User: What surface does the binder cover on this target, a CHRD domain-containing protein from a Deltaproteobacteria bacterium?

Target: MARPWLGFLFALAACGDDAATATPDAAQPIPDAPAGLSTTCDGACKTTSITAAMAMTRTLDHGIYGVNRTPAGTLHIEVHKGGAAGCPTMTSPTPDYSLVLGAMPIPTSTAKSSSAGNLLDFKGDLLGGPLGKMATTVMLTPVAYKDGDFIALDIDLAFSPGTATGHIHAVHCASLDDP

Starting minibinder: MKEEKLADIVEIIFSEEHKHSKELLLKYVYEENFGEPPDDVIKFIDKFKEKYKNVDNKEELKEVLEELLEELKE

Modelled complex:
Amino acid sequence: MARPWLGFLFALAACGDDAATATPDAAQPIPDAPAGLSTTCDGACKTTSITAAMAMTRTLDHGIYGVNRTPAGTLHIEVHKGGAAGCPTMTSPTPDYSLVLGAMPIPTSTAKSSSAGNLLDFKGDLLGGPLGKMATTVMLTPVAYKDGDFIALDIDLAFSPGTATGHIHAVHCASLDDP
Amino acid sequence: MKEEKLADIVEIIFSEEHKHSKELLLKYVYEENFGEPPDDVIKFIDKFKEKYKNVDNKEELKEVLEELLEELKE
């Protein structure tokens, strides 16, 4: 009686288990992962309002950005009071105040980020003497980003004499690309 | 321009990597020294860039700026 029966059952069982099983932790969305990043910005999101609270309190209301080549994958963000109404040219007026956020990583989520931060007091009535101050802490919270269009973010910067806080809607200026 | 203010500006220019931030600071230096913006801001920035390209310290940068501002008075 030569009817060999099939001994192939173990191959099917192994294949099924390998394909189907993930741990609940691995199969779930990462519950503490930051939300994805919006590419749209409407209403209050489009309004730049930074409160610089130093020796005096001033508002900066004009945000612009460029894409850095060095370091690659970072943004250069400026917020001004006074100066150009749009993208600056070599003949644009000097702003009263400027906040400069250097080398912010291009955001892919709402995860908190950082950069260099400098506040420049061209008018001379904000910092109590110095032309500029470096931030001691820089917390950037991305809100929305669309390459070649805008970045929107909330900021909380500490300086030794005070703070700069609020919302930035920074439009892309090609003249700020590639340092 | 006051010596203390120029030293402060030199420190910031030396620490800033971005060209537009440097250009803002240079335009400010000109305006503070002469009371008005440059007639030919591009020429001013280009003269600075030529003198600056071999500068590797803050003291030398300050000397380059002082020299350039003095040349422009003539």

Expert: It covers target strands bearing His76, Glu78, Val100 and Leu120, with nearby loops bearing Met90, Pro95, Phe122 and Leu131, mainly using its second helix. All structures and binding changes here come from computer prediction, not lab measurement.

User: Does the p.Glu17Gln/p.His18Arg candidate hold onto the target as well as the start?

Expert: No, it is predicted to hold on far less well. Binder His18 hydrogen-bonds to target His76 and the Leu176 backbone, while Glu17 has no stable contact. The candidate cannot be placed reliably, and losing the histidine is the likelier cause.

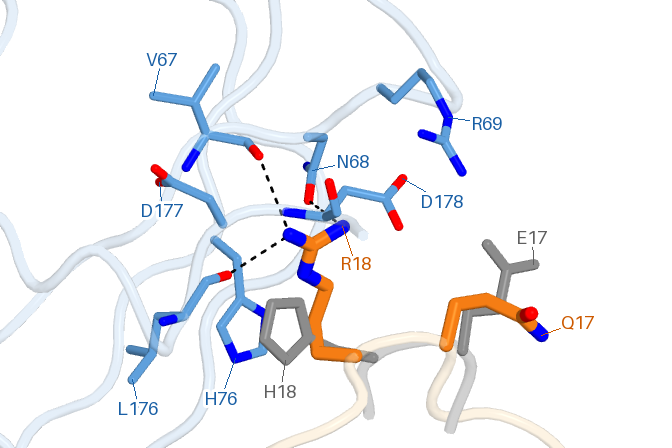
p.Glu17Gln/p.His18Arg near target His76 and Leu176, with old side chains gray, new ones orange and target residues blue. Throughout, dashed lines are the polar contacts of just the one model drawn; the description keeps to bonds found in a majority of the models.

User: Evaluate p.Asp8Trp/p.Glu23Tyr/p.Leu24Phe: better binder, worse, or equivalent?

Expert: A far worse binder, by prediction. Originally Asp8 grazes target Pro130 and Leu131, Glu23 rests on target Met90, and Leu24 on target Pro95. The aromatic replacements may be too bulky, but no trustworthy binding arrangement emerges to show it.

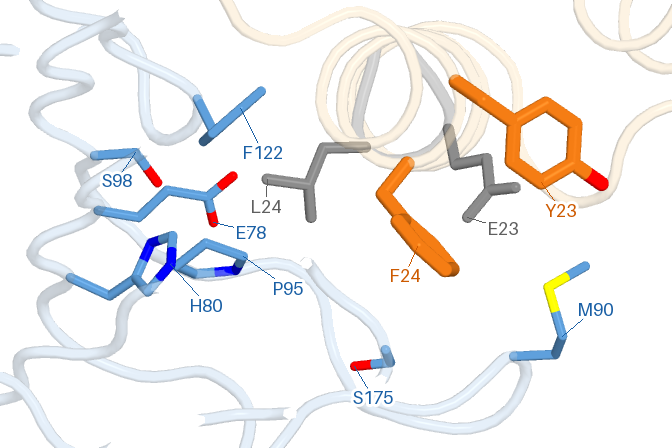
p.Glu23Tyr/p.Leu24Phe near target Met90, Pro95 and Phe122.

User: Up, down, or flat: binding after p.Asp8Gly/p.Glu16Lys?

Expert: Down, in the model. Gly8 loses the light touch on the target loop, Lys16 loses glutamate's hydrogen bond to target Asn118, and binder Ile12 leaves target Leu131. The first helix seems to loosen, so the start remains the running best.

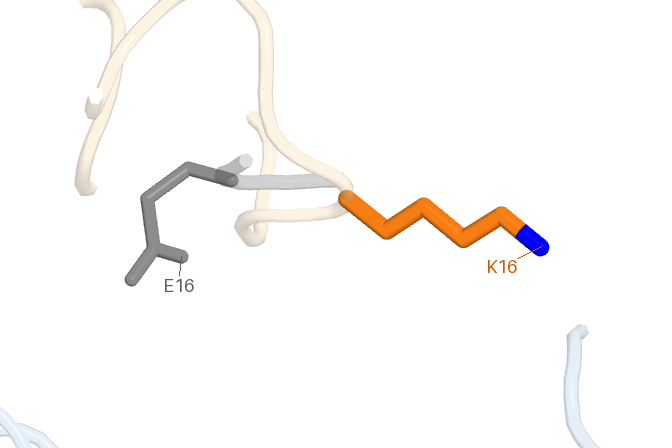
p.Glu16Lys, with the old binder overlaid on the new pose and no target residue close enough to draw.

User: Is p.Ser21Val an improvement or a regression over the running best?

Expert: A predicted improvement, and it is carried forward. Serine's hydrogen bond to target His76 gives way to valine packing against target Val100, although binder Val41 loses contact with target Met90. Covering that nonpolar spot is probably worth more than the hydrogen bond.

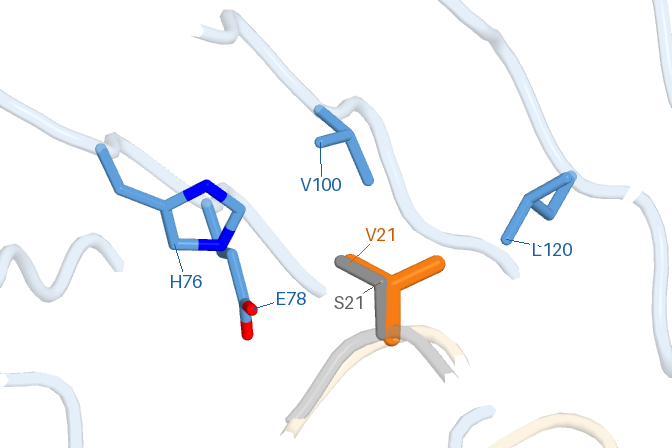
p.Ser21Val among target His76, Glu78, Val100 and Leu120.

User: Does p.Ile13Leu/p.Ser15Gly hold on as well as the running best?

Expert: Yes, and it is expected to hold on better, so both substitutions stay. Neither first-helix position touches the target consistently, before or after, leaving the gain unexplained.

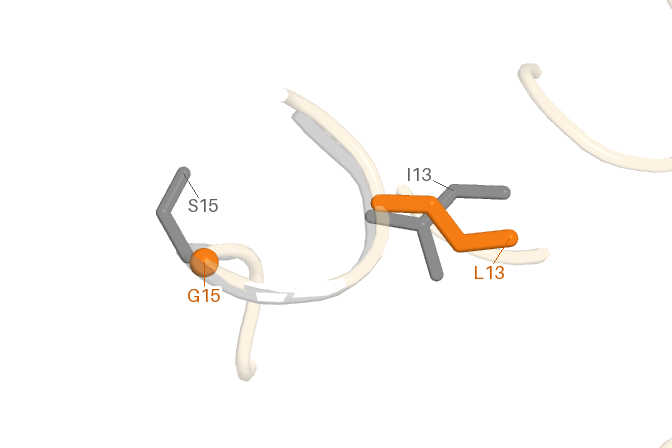
p.Ile13Leu/p.Ser15Gly, with no target residue near enough to show.

User: How does p.His18Thr/p.Val21Arg rate: better, worse, or equivalent?

Expert: Far worse in predicted binding. Thr18 only brushes target His76, and Arg21 trades target Val100 for a salt bridge with target Glu78. Binder Lys19 also loses target Ser175 and Pro179. The new charge pair apparently cannot make up for these losses.

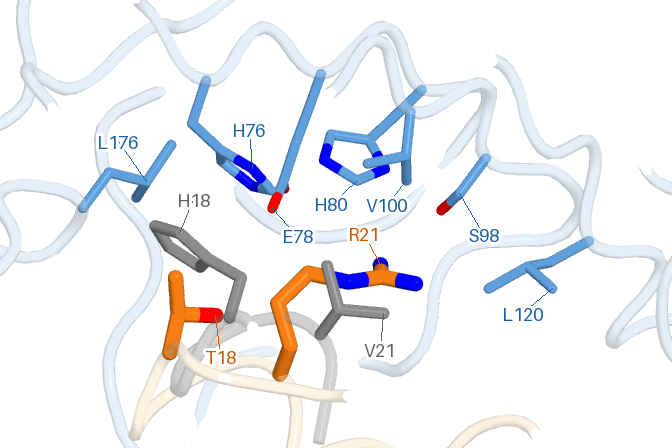
p.His18Thr/p.Val21Arg near target His76, Glu78, Val100 and Leu176.

User: Is binding up, down, or flat after p.His18Arg/p.Val21Gln?

Expert: Sharply down, as computed. Arg18 hydrogen-bonds to target Asn68 and the Leu176 backbone, but lacks histidine's bond to target His76. Gln21 leaves target Val100 to bond with target Glu78, against which binder His20 no longer packs. New polar contacts seem a poor exchange for the original fit.

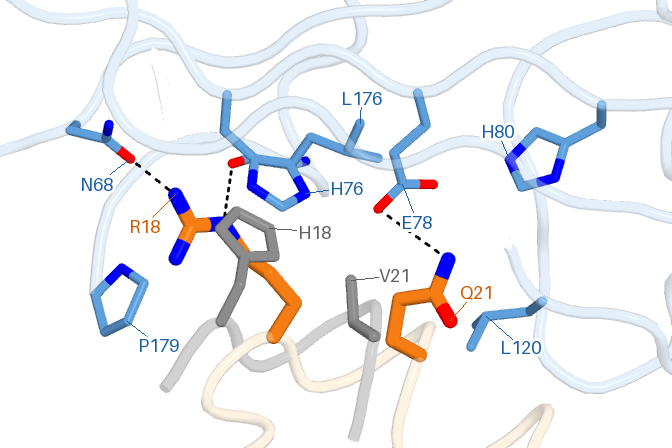
p.His18Arg/p.Val21Gln near target Asn68, His76, Glu78 and Leu176.

User: Is p.Ile12Leu/p.Tyr30Trp an improvement or a regression?

Expert: Neither; it is predicted to perform on par, and is not kept. Leu12 covers target Leu120 and Leu131 as isoleucine does, adding target Gly132, so the similar side chains seem to do the same job. Position 30 has no lasting contact either way.

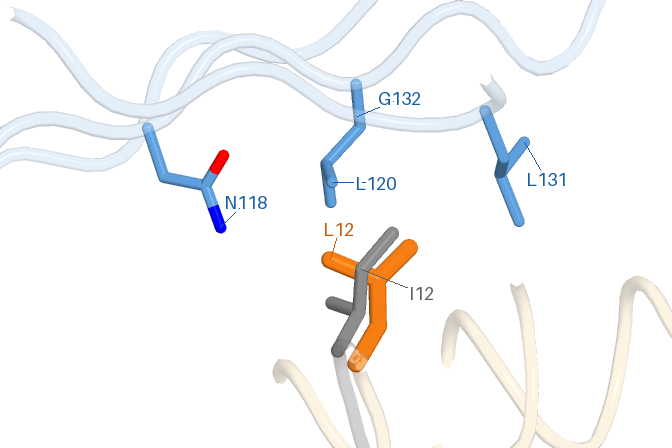
p.Ile12Leu beside target Leu120, Leu131 and Gly132.

User: Does p.Lys27Met/p.Tyr28Arg still hold on as well?

Expert: No, its modelled hold is weaker. Lys27 hydrogen-bonds to the target backbone at Met90 and Ser92, which methionine's side chain cannot do; it leans on target Thr94 instead. Arg28 bonds to that threonine and keeps target Phe122, but loses tyrosine's contact with target Leu131. Either loss could matter.

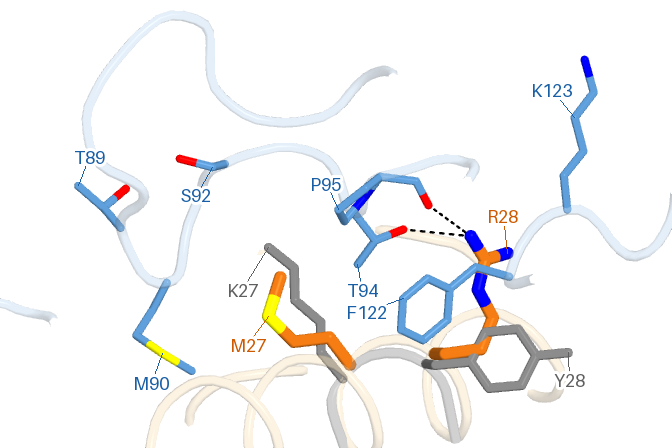
p.Lys27Met/p.Tyr28Arg near target Met90, Ser92, Thr94 and Phe122.

User: Evaluate p.Glu23Ile/p.Asp56Lys: better, worse, or equivalent?

Expert: A better binder in the prediction, and the new running best. Position 23 still lies against target Met90, and isoleucine plausibly suits that greasy side chain better than charged glutamate does. Position 56 stays off the interface, though its contribution cannot be excluded.

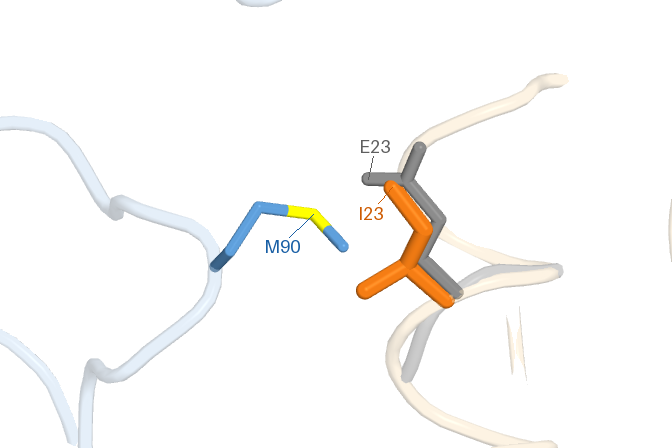
p.Glu23Ile beside target Met90.

User: Up, down, or flat with p.Asn33Glu/p.Pro38Gly/p.Ile42Val?

Expert: Predicted binding is up, and all three are kept. Val42 meets target Met90 as isoleucine does, while positions 33 and 38 form no regular contact. Binder Lys27 gains a hydrogen bond to the target's Thr89 backbone, perhaps through a subtle repositioning, but no single substitution can be credited.

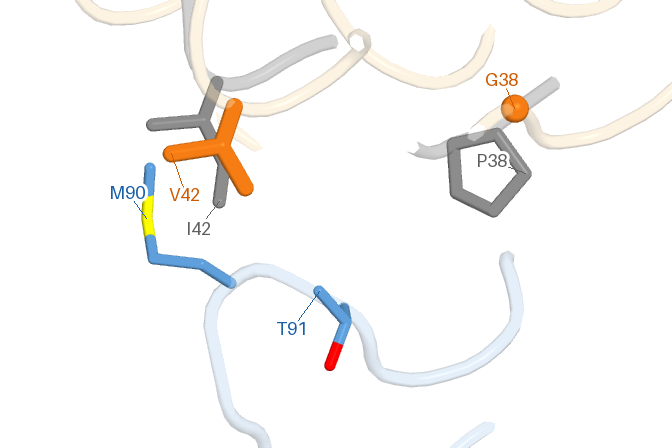
p.Pro38Gly/p.Ile42Val near target Met90 and Thr91.

User: Improvement or regression: p.His18Ile/p.Lys19Asn?

Expert: A large predicted regression. Ile18 loses histidine's hold on target His76 and Leu176. Asn19 drops lysine's bond to the target's Asp177 backbone and merely skims target His76. Binder Ile12 and Val42 lose contacts too, suggesting that the disturbance spreads across the interface.

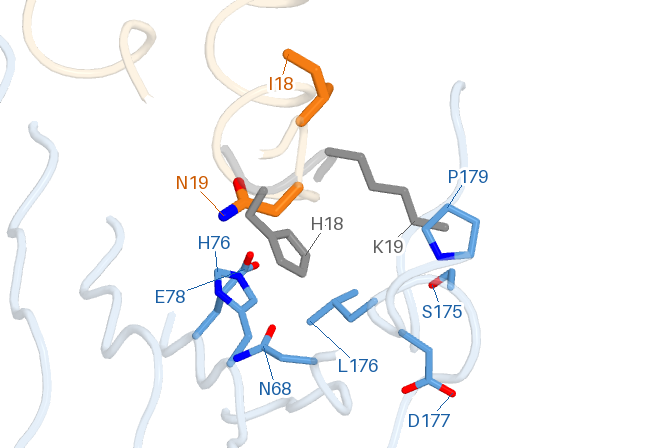
p.His18Ile/p.Lys19Asn near target His76, Leu176 and Asp177.

User: Does p.Leu24Met/p.Asp46Lys keep as good a hold?

Expert: Yes, about as good by prediction, so the running best stands. Flexible Met24 keeps leucine's contact with target Pro95 and also reaches target His80 and Phe122, while binder Lys19 loses its bond to target Asp177. Position 46 stays clear of the target. Wider contact brings no evident gain here.

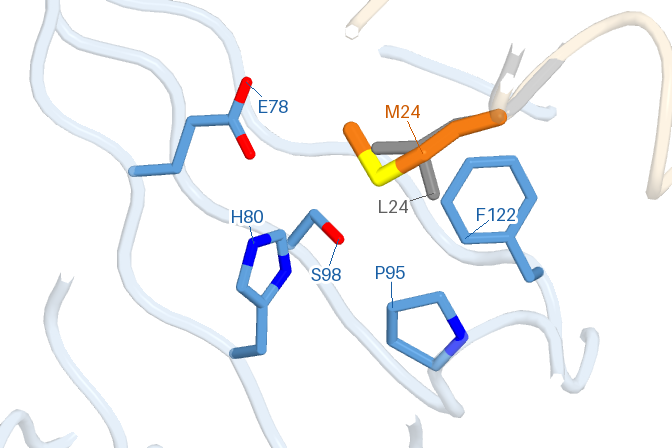
p.Leu24Met among target His80, Pro95 and Phe122.

User: Is p.Ile9Ala/p.Pro37Leu better, worse, or equivalent?

Expert: Better in computed binding, and both are carried forward. Ala9, like isoleucine, only grazes target Leu131, but binder Asp8 now settles against that residue. Leu37 lightly touches the target loop from Thr91 to Thr94, where proline has no stable contact. These small changes only partly explain the gain.

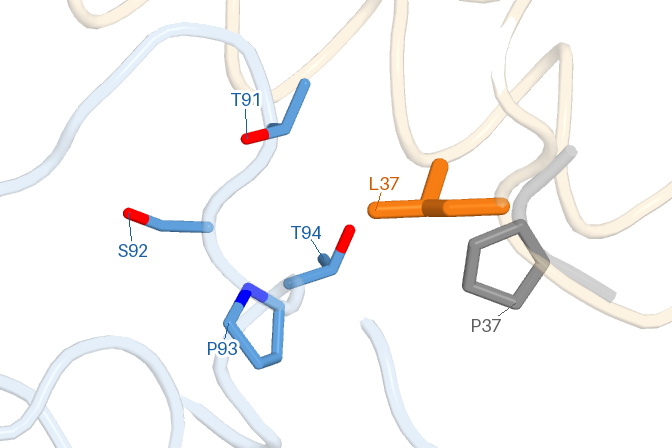
p.Pro37Leu beside target Thr91, Ser92, Pro93 and Thr94.

User: Up, down, or flat after p.Asp8Ala/p.Ile12Leu/p.Val41Ser?

Expert: Flat, in the prediction, and none is kept. Ala8 retains aspartate's contact with target Leu131, suggesting that the charge is dispensable. Leu12 keeps target Leu131 but loses target Leu120, and Ser41 gives up valine's faint touch on target Met90 and Thr91.

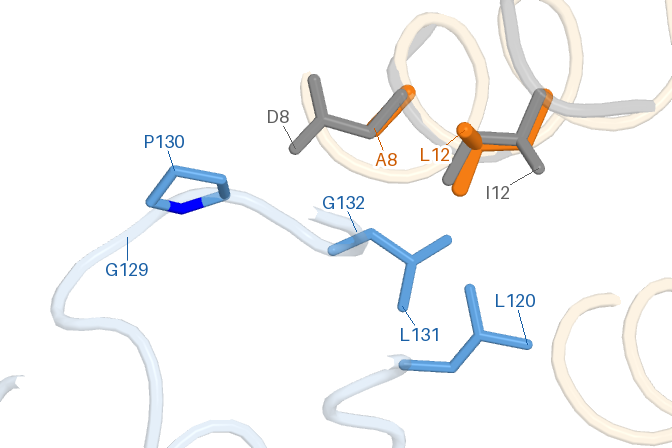
p.Asp8Ala/p.Ile12Leu near target Leu120, Pro130 and Leu131.

User: Which design is best overall, and what does this target want?

Expert: The candidate that adds p.Ile9Ala/p.Pro37Leu to the earlier retained substitutions is best, with a confidently modelled interface and far better predicted binding than the start.

Final sequence: MKEEKLADAVEILFGEEHKHVKILLLKYVYEEEFGELGDDVVKFIDKFKEKYKNVKNKEELKEVLEELLEELKE

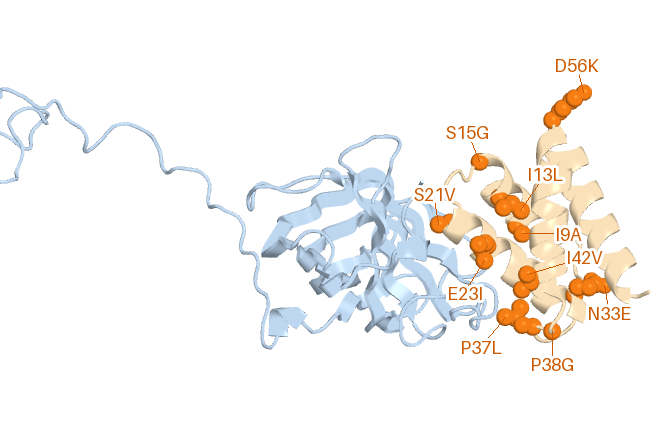
The final complex, target pale blue and binder pale orange, with side chains that differ from the start as orange spheres.

The predictions favor a polar anchor: binder His18 against target His76 and Leu176, with binder His20 bonding to target Glu78. Every candidate replacing His18 fares far worse, though each carries another substitution too. They also favor keeping binder Lys27 for the target backbone at Thr89, Met90 and Ser92, and binder Tyr28 for target Phe122 and Leu131.

Elsewhere they favor modest nonpolar side chains on the binder: valine at 21 for target Val100, isoleucine or leucine at 12 for target Leu131, leucine or methionine at 24 for target Pro95, and Ile23, Val42 and Ile45 around target Met90. They argue against long polar residues at 21 and against aromatics at 8, 23 and 24 together, although those warnings rest on combined substitutions.